Side-chain changes in a minibinder designed against RelB

The binder covered a surface of the target made largely of β-strands, where a nonpolar patch was bordered by charged and polar side chains from the adjoining loops and helix. The target was the addiction module antitoxin RelB from the Microgenomates group, possibly a single domain of it, and the binder was a 94-residue miniprotein. All structures and outcomes described here came from a structural model and are plausible predictions that were not verified by measurement.

Target sequence: MATKILFHREVEKDLKKLPKNIRERFFKRVKSIGQNPLSGIPLKGEFEGSRKVRLGDYRIVYQFSAKKKLALVYRIESRQGVYKK

Starting binder sequence: DLSPVKVVRVPLPISSKEHIRLMKKAAKRLEKRGYVVFIVPPKKRKGNVMNVQLVVAADRPVTEDDKKEVERIVEETVKGKVPFKIEIETRLIM

Predicted complex (target, then binder):
């Protein structure tokens, strides 16, 4: 039985900006998170309680509630760390 | 009718540790009422602004009464310590 996934509003906005093929890969990776929510790498500091998984040039950041079988995907981070905006 | 509310910046006259402690206390009280609560860092904040968000969800429809209850519980928890507003994000699960 898979964990249900919630998306933060900011993630929904960011997904609209991604190419269709990257967006499809994102959802496949999130489905994998639902099947194995403890597989992400735990984070520390201000992200304590969160985990990350890699998606190419991005990282997907989420929190998992085992009690409720829910995961909140709340951040997509660029690994490029691009400094120009 | 289930939509996130905007985070409003407020000054934080207390340490980040005390702020997080109060948010954890509020989250426990909300969980006892049946909500699912996540505490996440804000995307971009500075200095005297609240450093974390409460994301309050349920696996059932959330009413305006639920939103008022959530706000009341958090305000009671932080009573007089931190003047801030809470981002409540409520969604139907996929």

In the starting design, the binder's second strand laid V36, F38 and V40 across target L70, L72 and Y74, and the following loop brought P41 and K43 to target F47, R75 and D14. The third strand met target H8 and L72, and the fourth reached target I5, H8, R9 and L70. Every change below was made in the binder. Each mutant was built from, and compared with, the best design found up to that point, called the working design.

1. When V40S was introduced, the predicted verdict for binding was impairment. Binder V40, in the second strand, lay against the ring of target Y74, and serine still reached that ring. With the partner unchanged, the loss probably reflected the quality of the contact: serine offers less nonpolar surface than valine and is less inclined to form a strand. The starting sequence remained the working design.

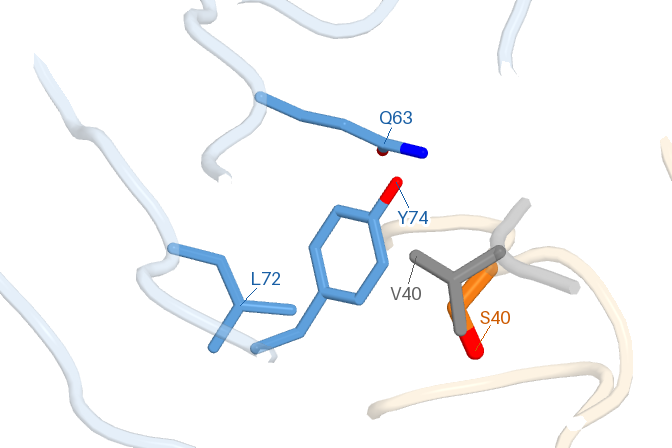
V40S is shown with target Q63, L72 and Y74; in the close-ups the old side chain is gray, the new one orange and the target's residues blue. Each close-up shows one of several predicted models, with close polar atoms joined by dashes; some don't hold up in repeat predictions, and the text doesn't count them.

2. For P41L/M94K, the computed call was worse. Binder P41, just past the second strand, had rested against target F47 and Y74. Leucine kept F47 and the backbone hydrogen bond to target R75, but exchanged Y74 for target E46. At the C-terminus, M94 had touched target I5, whereas lysine made a backbone hydrogen bond to target K4. Binder V40 also gained a contact with target H8 while binder E89 lost one. Each change gave up a nonpolar partner, so either could have been responsible, and neither was kept.

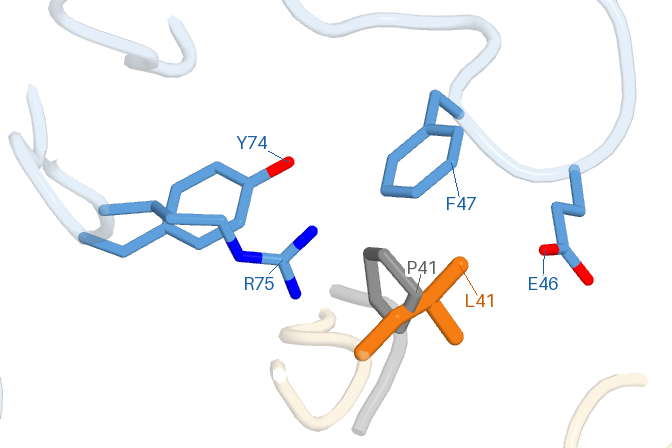
P41L is shown with target E46, F47, Y74 and R75.

3. G34D/K43R yielded a binder predicted to grip the target more firmly than the working design. Binder K43, in the loop after the second strand, had formed a salt bridge with target D14 and lain against target R75. Arginine kept both and added a salt bridge to target E10, although its charge sat close to that of R75. Its broad guanidinium group was plausibly better able to span neighboring carboxylates. Loop position 34 only grazed target K68, as either glycine or aspartate. The binder also shifted, bringing its I20 and K24 to target G45 and E48 and breaking the hydrogen bond from its Q53 to target H8. The gain could not be assigned to one change, and both entered the working design.

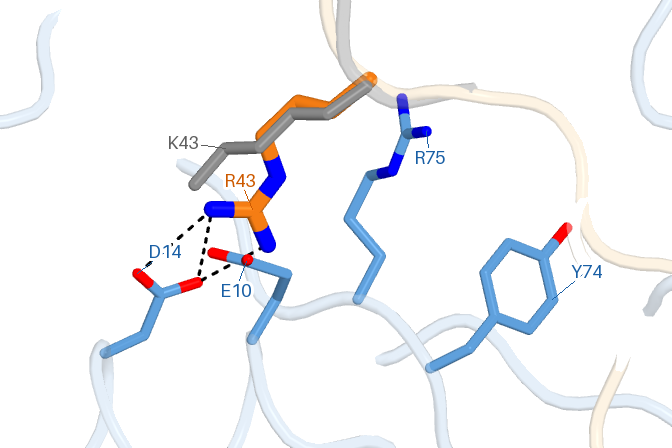
K43R is shown with target E10, D14, Y74 and R75.

4. With E87K, the binder's engagement with the target was expected to be impaired. Binder E87, in the fourth strand, had been at the edge of contact with target R9, and lysine was similarly marginal to target E10. The clearer difference was that nearby binder E89 lost its salt bridge to target R9. Reversing the charge probably made this part of the strand less hospitable to the arginine, and E87 was retained.

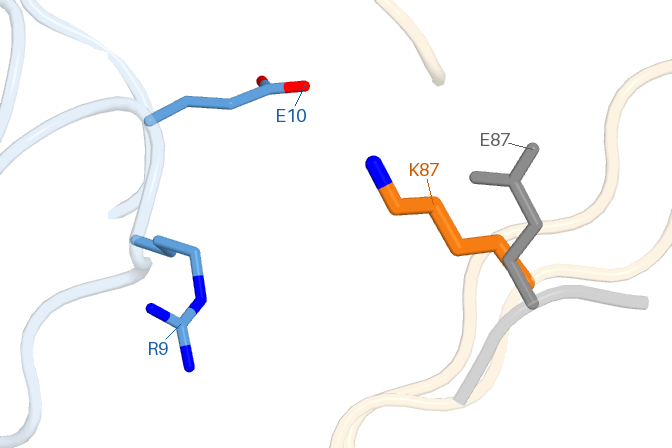
E87K is shown with target R9 and E10.

5. When R91L was made, the binder was predicted to bind the target less well. Binder R91, further along the fourth strand, had lain against target L6 and donated a hydrogen bond to the backbone of target F7. Leucine touched target F7 and H8, but its side chain could not supply that bond. The pose moved: binder I20 and K24 left the target, while binder V5, D34 and Q53 made contacts with target L6, K68 and H8, respectively. These gains apparently did not compensate, and the arginine stayed.

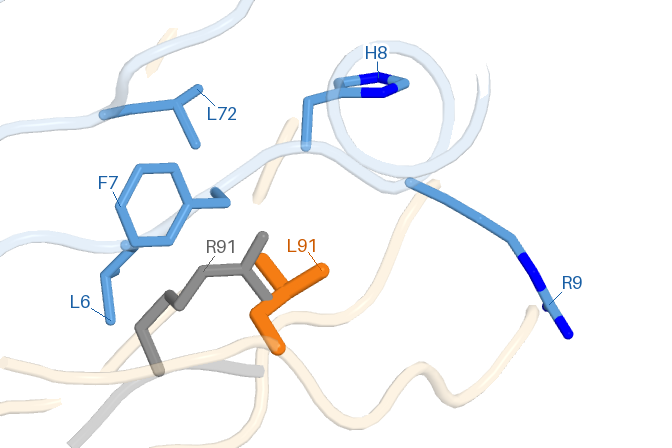
R91L is shown with target L6, F7, H8, R9 and L72, with the old binder laid onto the new pose.

6. For F38S/I39D, the predicted verdict was severe impairment. Binder F38, in the second strand, had been surrounded by target Q63, S65, L70, A71 and L72, and the backbone of I39 had hydrogen-bonded to target Q63. The mutant could not be placed reliably on the target, so no new contacts could be read. Removing a large ring from a mostly nonpolar site was a likely cause, but this mutant did not separate it from the added negative charge. Both changes were discarded.

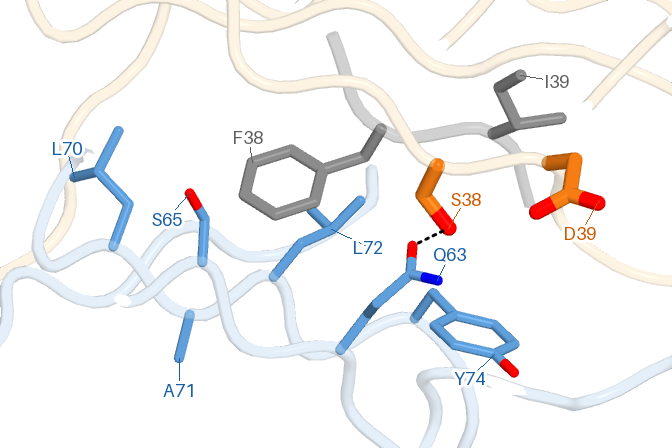
F38S/I39D is shown with target Q63, S65, L70, A71, L72 and Y74.

7. The computed call on V40A/A57R was far worse, and the position of the binder became uncertain. Binder V40 had been touching target H8 and Y74, while A57, in the third strand, had been just within reach of target L6 and L70. Alanine may have left a gap beside the aromatic rings, and arginine may have forced bulk and charge against the leucines. The two effects could not be distinguished, and the working design was unchanged.

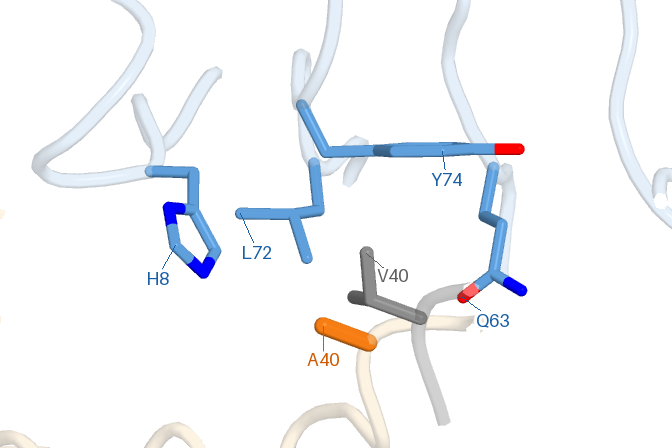
V40A is shown with target H8, Q63, L72 and Y74.

8. A58L gave a binder whose modelled grip on the target was less firm. This position lay in the loop after the third strand, and neither residue made a persistent contact with the target. Elsewhere, binder I93 moved from target K4 to target L6. The contacts did not explain the loss, which may have arisen within the binder itself, and alanine was kept.

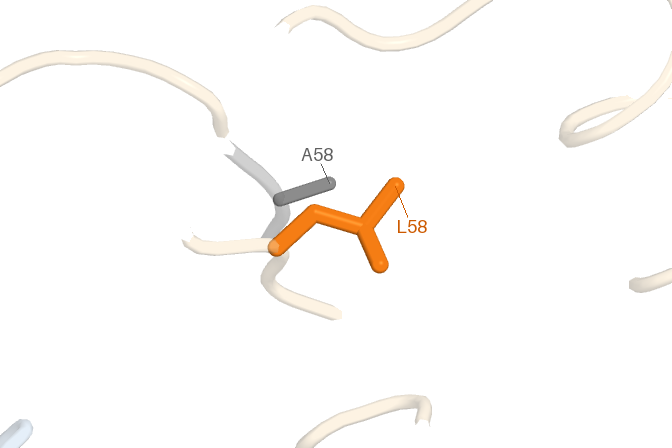
A58L is shown with no target residue close enough to be drawn.

9. When the binder took on I39K, its predicted engagement with the target was greatly enhanced. This second-strand position hydrogen-bonded to target Q63 through its backbone both before and after, and the lysine side chain acquired no partner of its own. The whole binder, however, settled differently. Its N-terminal L2 reached target F7 and F27 and its V7 met target L6, while its I20 and K24 withdrew from target G45 and E48. The new nonpolar contacts may have supplied the gain, but the local contacts did not reveal why lysine favored them. I39K joined G34D/K43R in the working design.

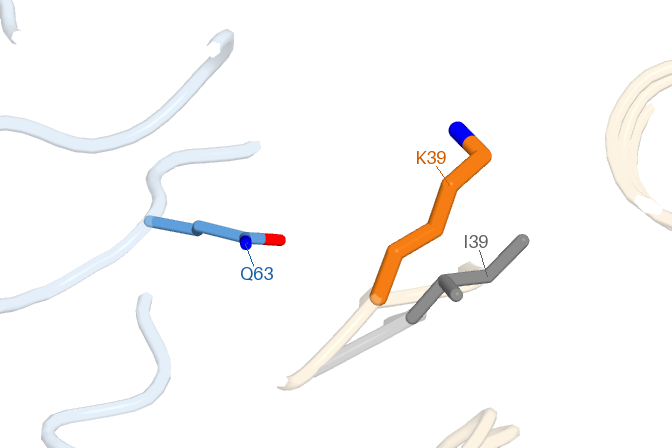
I39K is shown with target Q63.

10. With R45K, the binder was expected to bind much less well. Binder R45, in the loop after the second strand, had formed a salt bridge with target E46, whereas lysine held no lasting contact. Binder F38 gained target S65, but binder L2 and V7 lost their nonpolar partners. Since the charge was conserved, the reach or hydrogen-bonding geometry of arginine probably mattered here. The change was rejected.

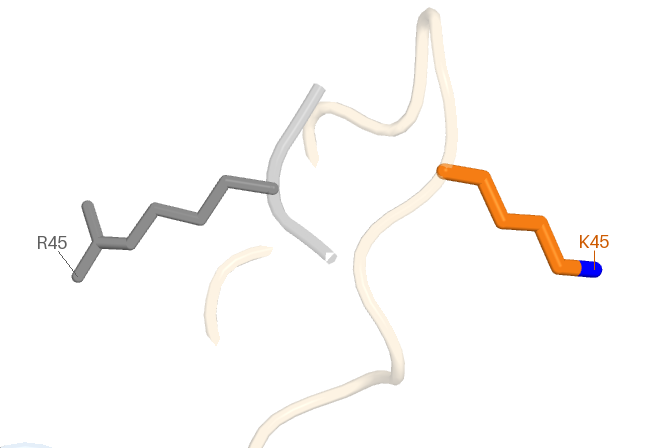
R45K is shown with the old binder laid onto the new pose and no target residue close enough to be drawn.

11. Introducing Q53L/I93E brought a predicted verdict of strong impairment. Binder Q53, in the third strand, had hydrogen-bonded to target H8, and I93, in the fourth, had lain against target K4 and L6. Neither replacement stayed in contact. The pose shifted, bringing binder P4 to target R9 and separating binder V7 from target L6, while binder F38 traded target A71 for S65. Leucine could not form the hydrogen bond and glutamate was a poor match for a leucine neighbor, so both may have contributed. Neither was carried forward.

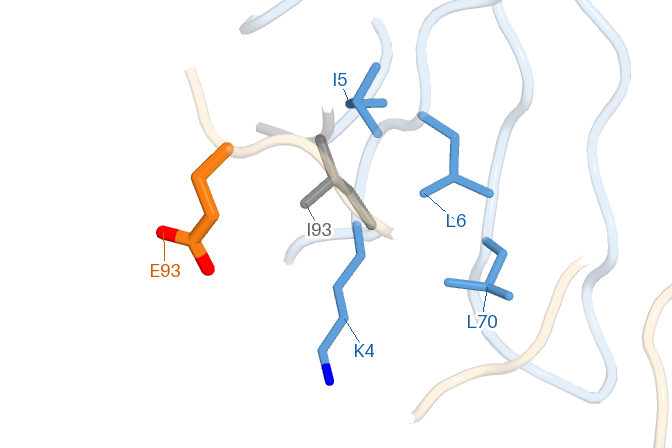
I93E is shown with target K4, I5, L6 and L70.

12. For V40E, the computed call was far worse. Valine had touched both target H8 and Y74; glutamate formed a hydrogen bond to H8 but let go of Y74. Binder E89 and R91 gained contacts with target R9 and H8, yet binder P41, R43 and Q53 lost their polar links to target R75, E10 and H8, respectively. Together with the serine and alanine mutants, this suggested that the site suited a branched nonpolar side chain more than a hydrogen-bonding one. V40 was retained.

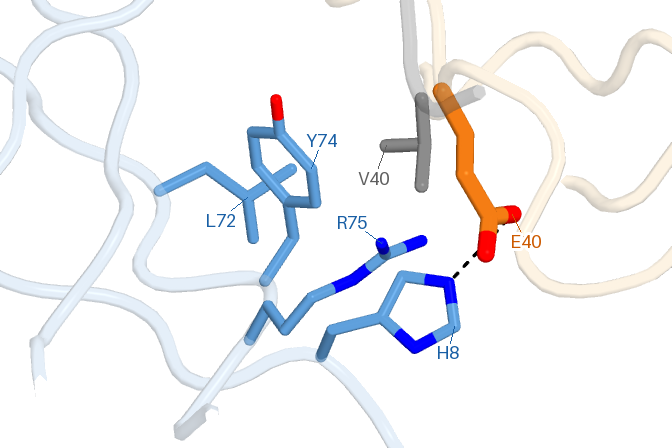
V40E is shown with target H8, L72, Y74 and R75.

13. R43D yielded a binder predicted to hold the target far less firmly. Aspartate turned the like-charge encounter with target R75 into a salt bridge, but gave up the bridges that arginine had made to target E10 and D14. Binder K46 took over E10 and the backbone of binder P42 bonded to R75, while binder R45 lost target E46 and binder L2 lost target F7 and F27. Pairing with the acidic residues was apparently worth more than relieving the repulsion, and R43 stayed.

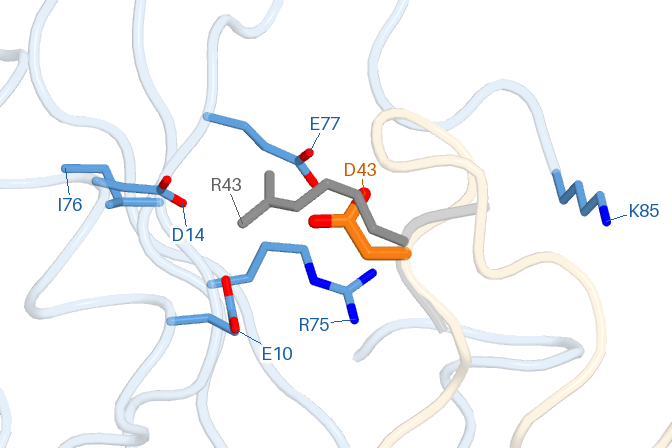
R43D is shown with target E10, D14, R75, I76, E77 and K85.

14. With L2V/F38I, the modelled engagement was greatly impaired, and no dependable complex was obtained. Binder L2 had contacted target F7 and F27, and F38 had contacted target Q63, L70, A71 and L72. Both replacements remained nonpolar but were smaller and branched closer to the backbone. Nonpolar character alone therefore seemed insufficient at one or both positions, and the pair was dropped.

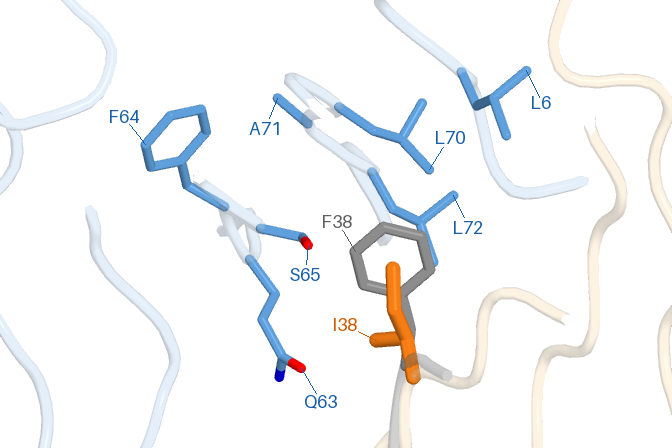
F38I is shown with target L6, Q63, F64, S65, L70, A71 and L72.

15. When D34F was made, the binder was predicted to bind far worse. In the working design, binder D34 had by then formed a salt bridge with target K68, and the phenylalanine mutant had no well-defined placement. The ring removed the complementary charge and may have been too bulky for a loop position that began as glycine. Aspartate was kept.

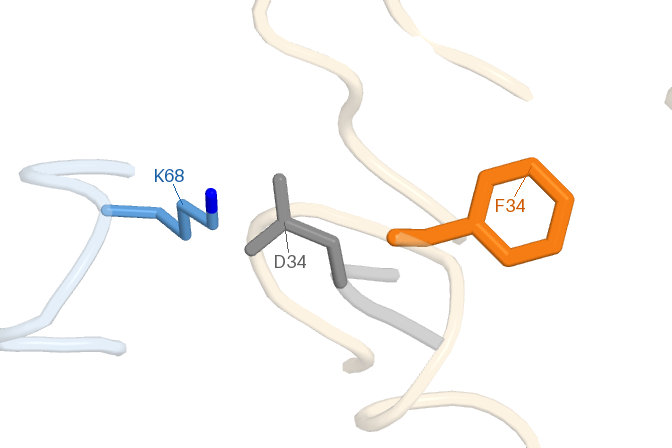
D34F is shown with target K68, with the mutant laid onto the earlier design's pose.

16. The predicted verdict on F38L/R91A was a large impairment. Leucine at binder position 38 kept target Q63 and L72 but no longer reached target L70 and A71. Binder R91 had lain against target L6 and R9, despite sharing the latter's charge, and had formed a salt bridge with target E12; alanine merely brushed target L6 and F7. Binder E87 lost its bridge to target R9 and binder L92 its backbone bond to target E12, although P42, E89 and L92 of the binder found other contacts. Both shortened side chains probably contributed, and neither was adopted.

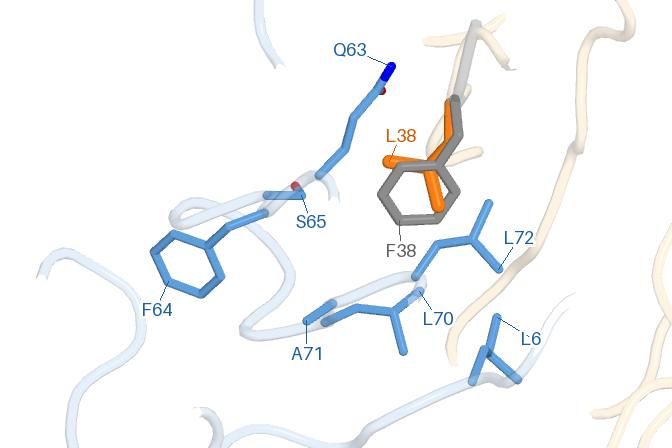
F38L is shown with target L6, Q63, F64, S65, L70, A71 and L72.

17. For F38S alone, the computed call was far worse. With the ring removed from among target Q63, L70, A71 and L72, the binder again had no reliable position. This mutant isolated the residue and showed that serine was enough to disrupt the modelled complex, even with K39 beside it. The phenylalanine was inferred to act as an anchor and was retained.

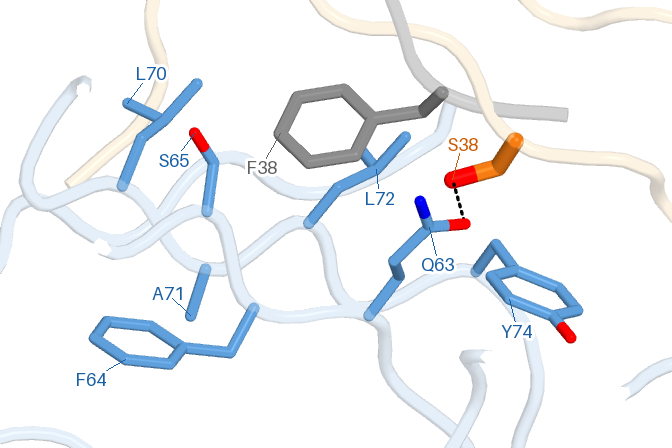
F38S is shown with target Q63, F64, S65, L70, A71, L72 and Y74.

18. D34R produced a binder expected to grip the target much less firmly. The salt bridge to target K68 was replaced by a glancing contact between like charges. Binder F38 gained target S65, but binder L2 and V7 lost target F7, F27 and L6. As with phenylalanine, a large side chain lacking negative charge seemed ill suited to this loop, and D34 remained.

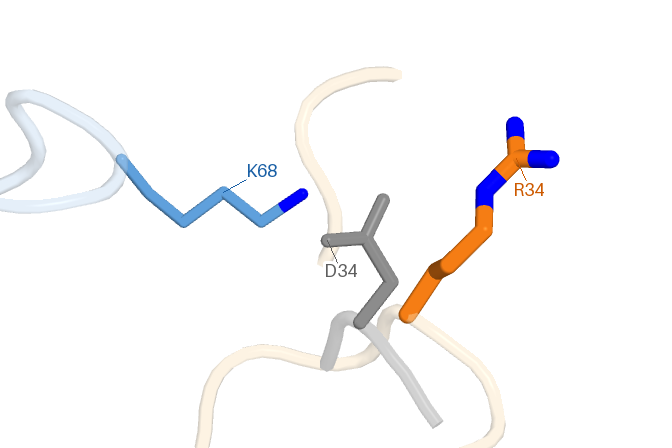
D34R is shown with target K68.

19. When the binder took on F38L/K39R, its predicted engagement was severely impaired. Leucine again touched target Q63 and L72 while missing L70 and A71. Arginine at binder position 39 hydrogen-bonded to the backbone of target E46, and the backbone bond that K39 had made to target Q63 was absent. The contacts of binder L2 and V7 also disappeared. Because F38L was present, the cost of K39R alone remained unknown, and neither change was kept.

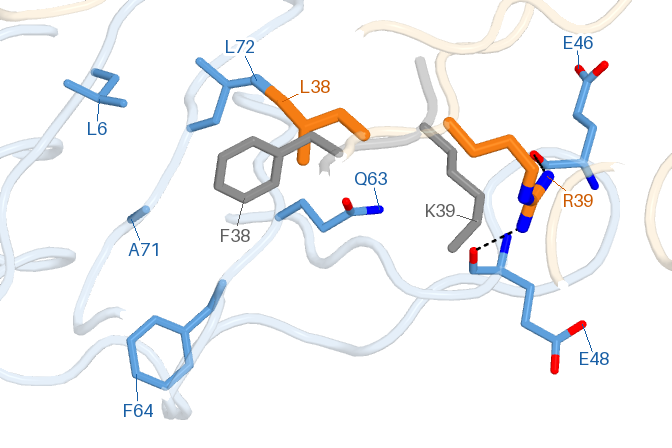
F38L/K39R is shown with target L6, E46, E48, Q63, F64, A71 and L72.

The best design overall was mutant 9, which carried G34D/I39K/K43R. It was predicted to bind far better than the starting design, and its interface was modelled with confidence.

Final binder sequence: DLSPVKVVRVPLPISSKEHIRLMKKAAKRLEKRDYVVFKVPPRKRKGNVMNVQLVVAADRPVTEDDKKEVERIVEETVKGKVPFKIEIETRLIM

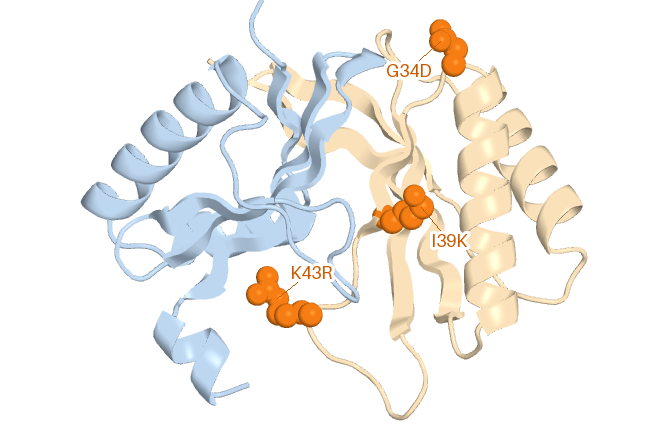
The whole final complex is shown with the target in pale blue, the binder in pale orange and the side chains that differ from the start as orange spheres.

Against this target, the predictions favored a nonpolar core on the binder's second strand. It consisted of a large aromatic residue at position 38, against target Q63, L70, A71 and L72, and a compact branched residue at position 40, against target H8 and Y74. Binder V36, P41 and V55 extended this core, though they were never varied singly. Lysine was preferred to isoleucine at position 39, apparently through its effect on the overall pose.

Around the core, the predictions favored complementary charge. Binder D34 faced target K68, R43 faced target E10 and D14, R45 faced target E46, and E87 and E89 faced target R9. Position 91 was best served by arginine, which combined contact with target L6 and a salt bridge to target E12. Near the chain ends, binder L2, V7, I93 and M94 covered target I5, L6, F7 and F27, although their individual contributions were not established.

The predictions disfavored smaller residues at binder position 38, polar or charged ones at 40, charge reversal at 34, 43 or 87, bulk at 34 or 58, and the loss of arginine at 45 or 91. At position 45 even lysine was disfavored, and a new hydrogen bond or salt bridge was a poor trade where it came at the expense of established contacts.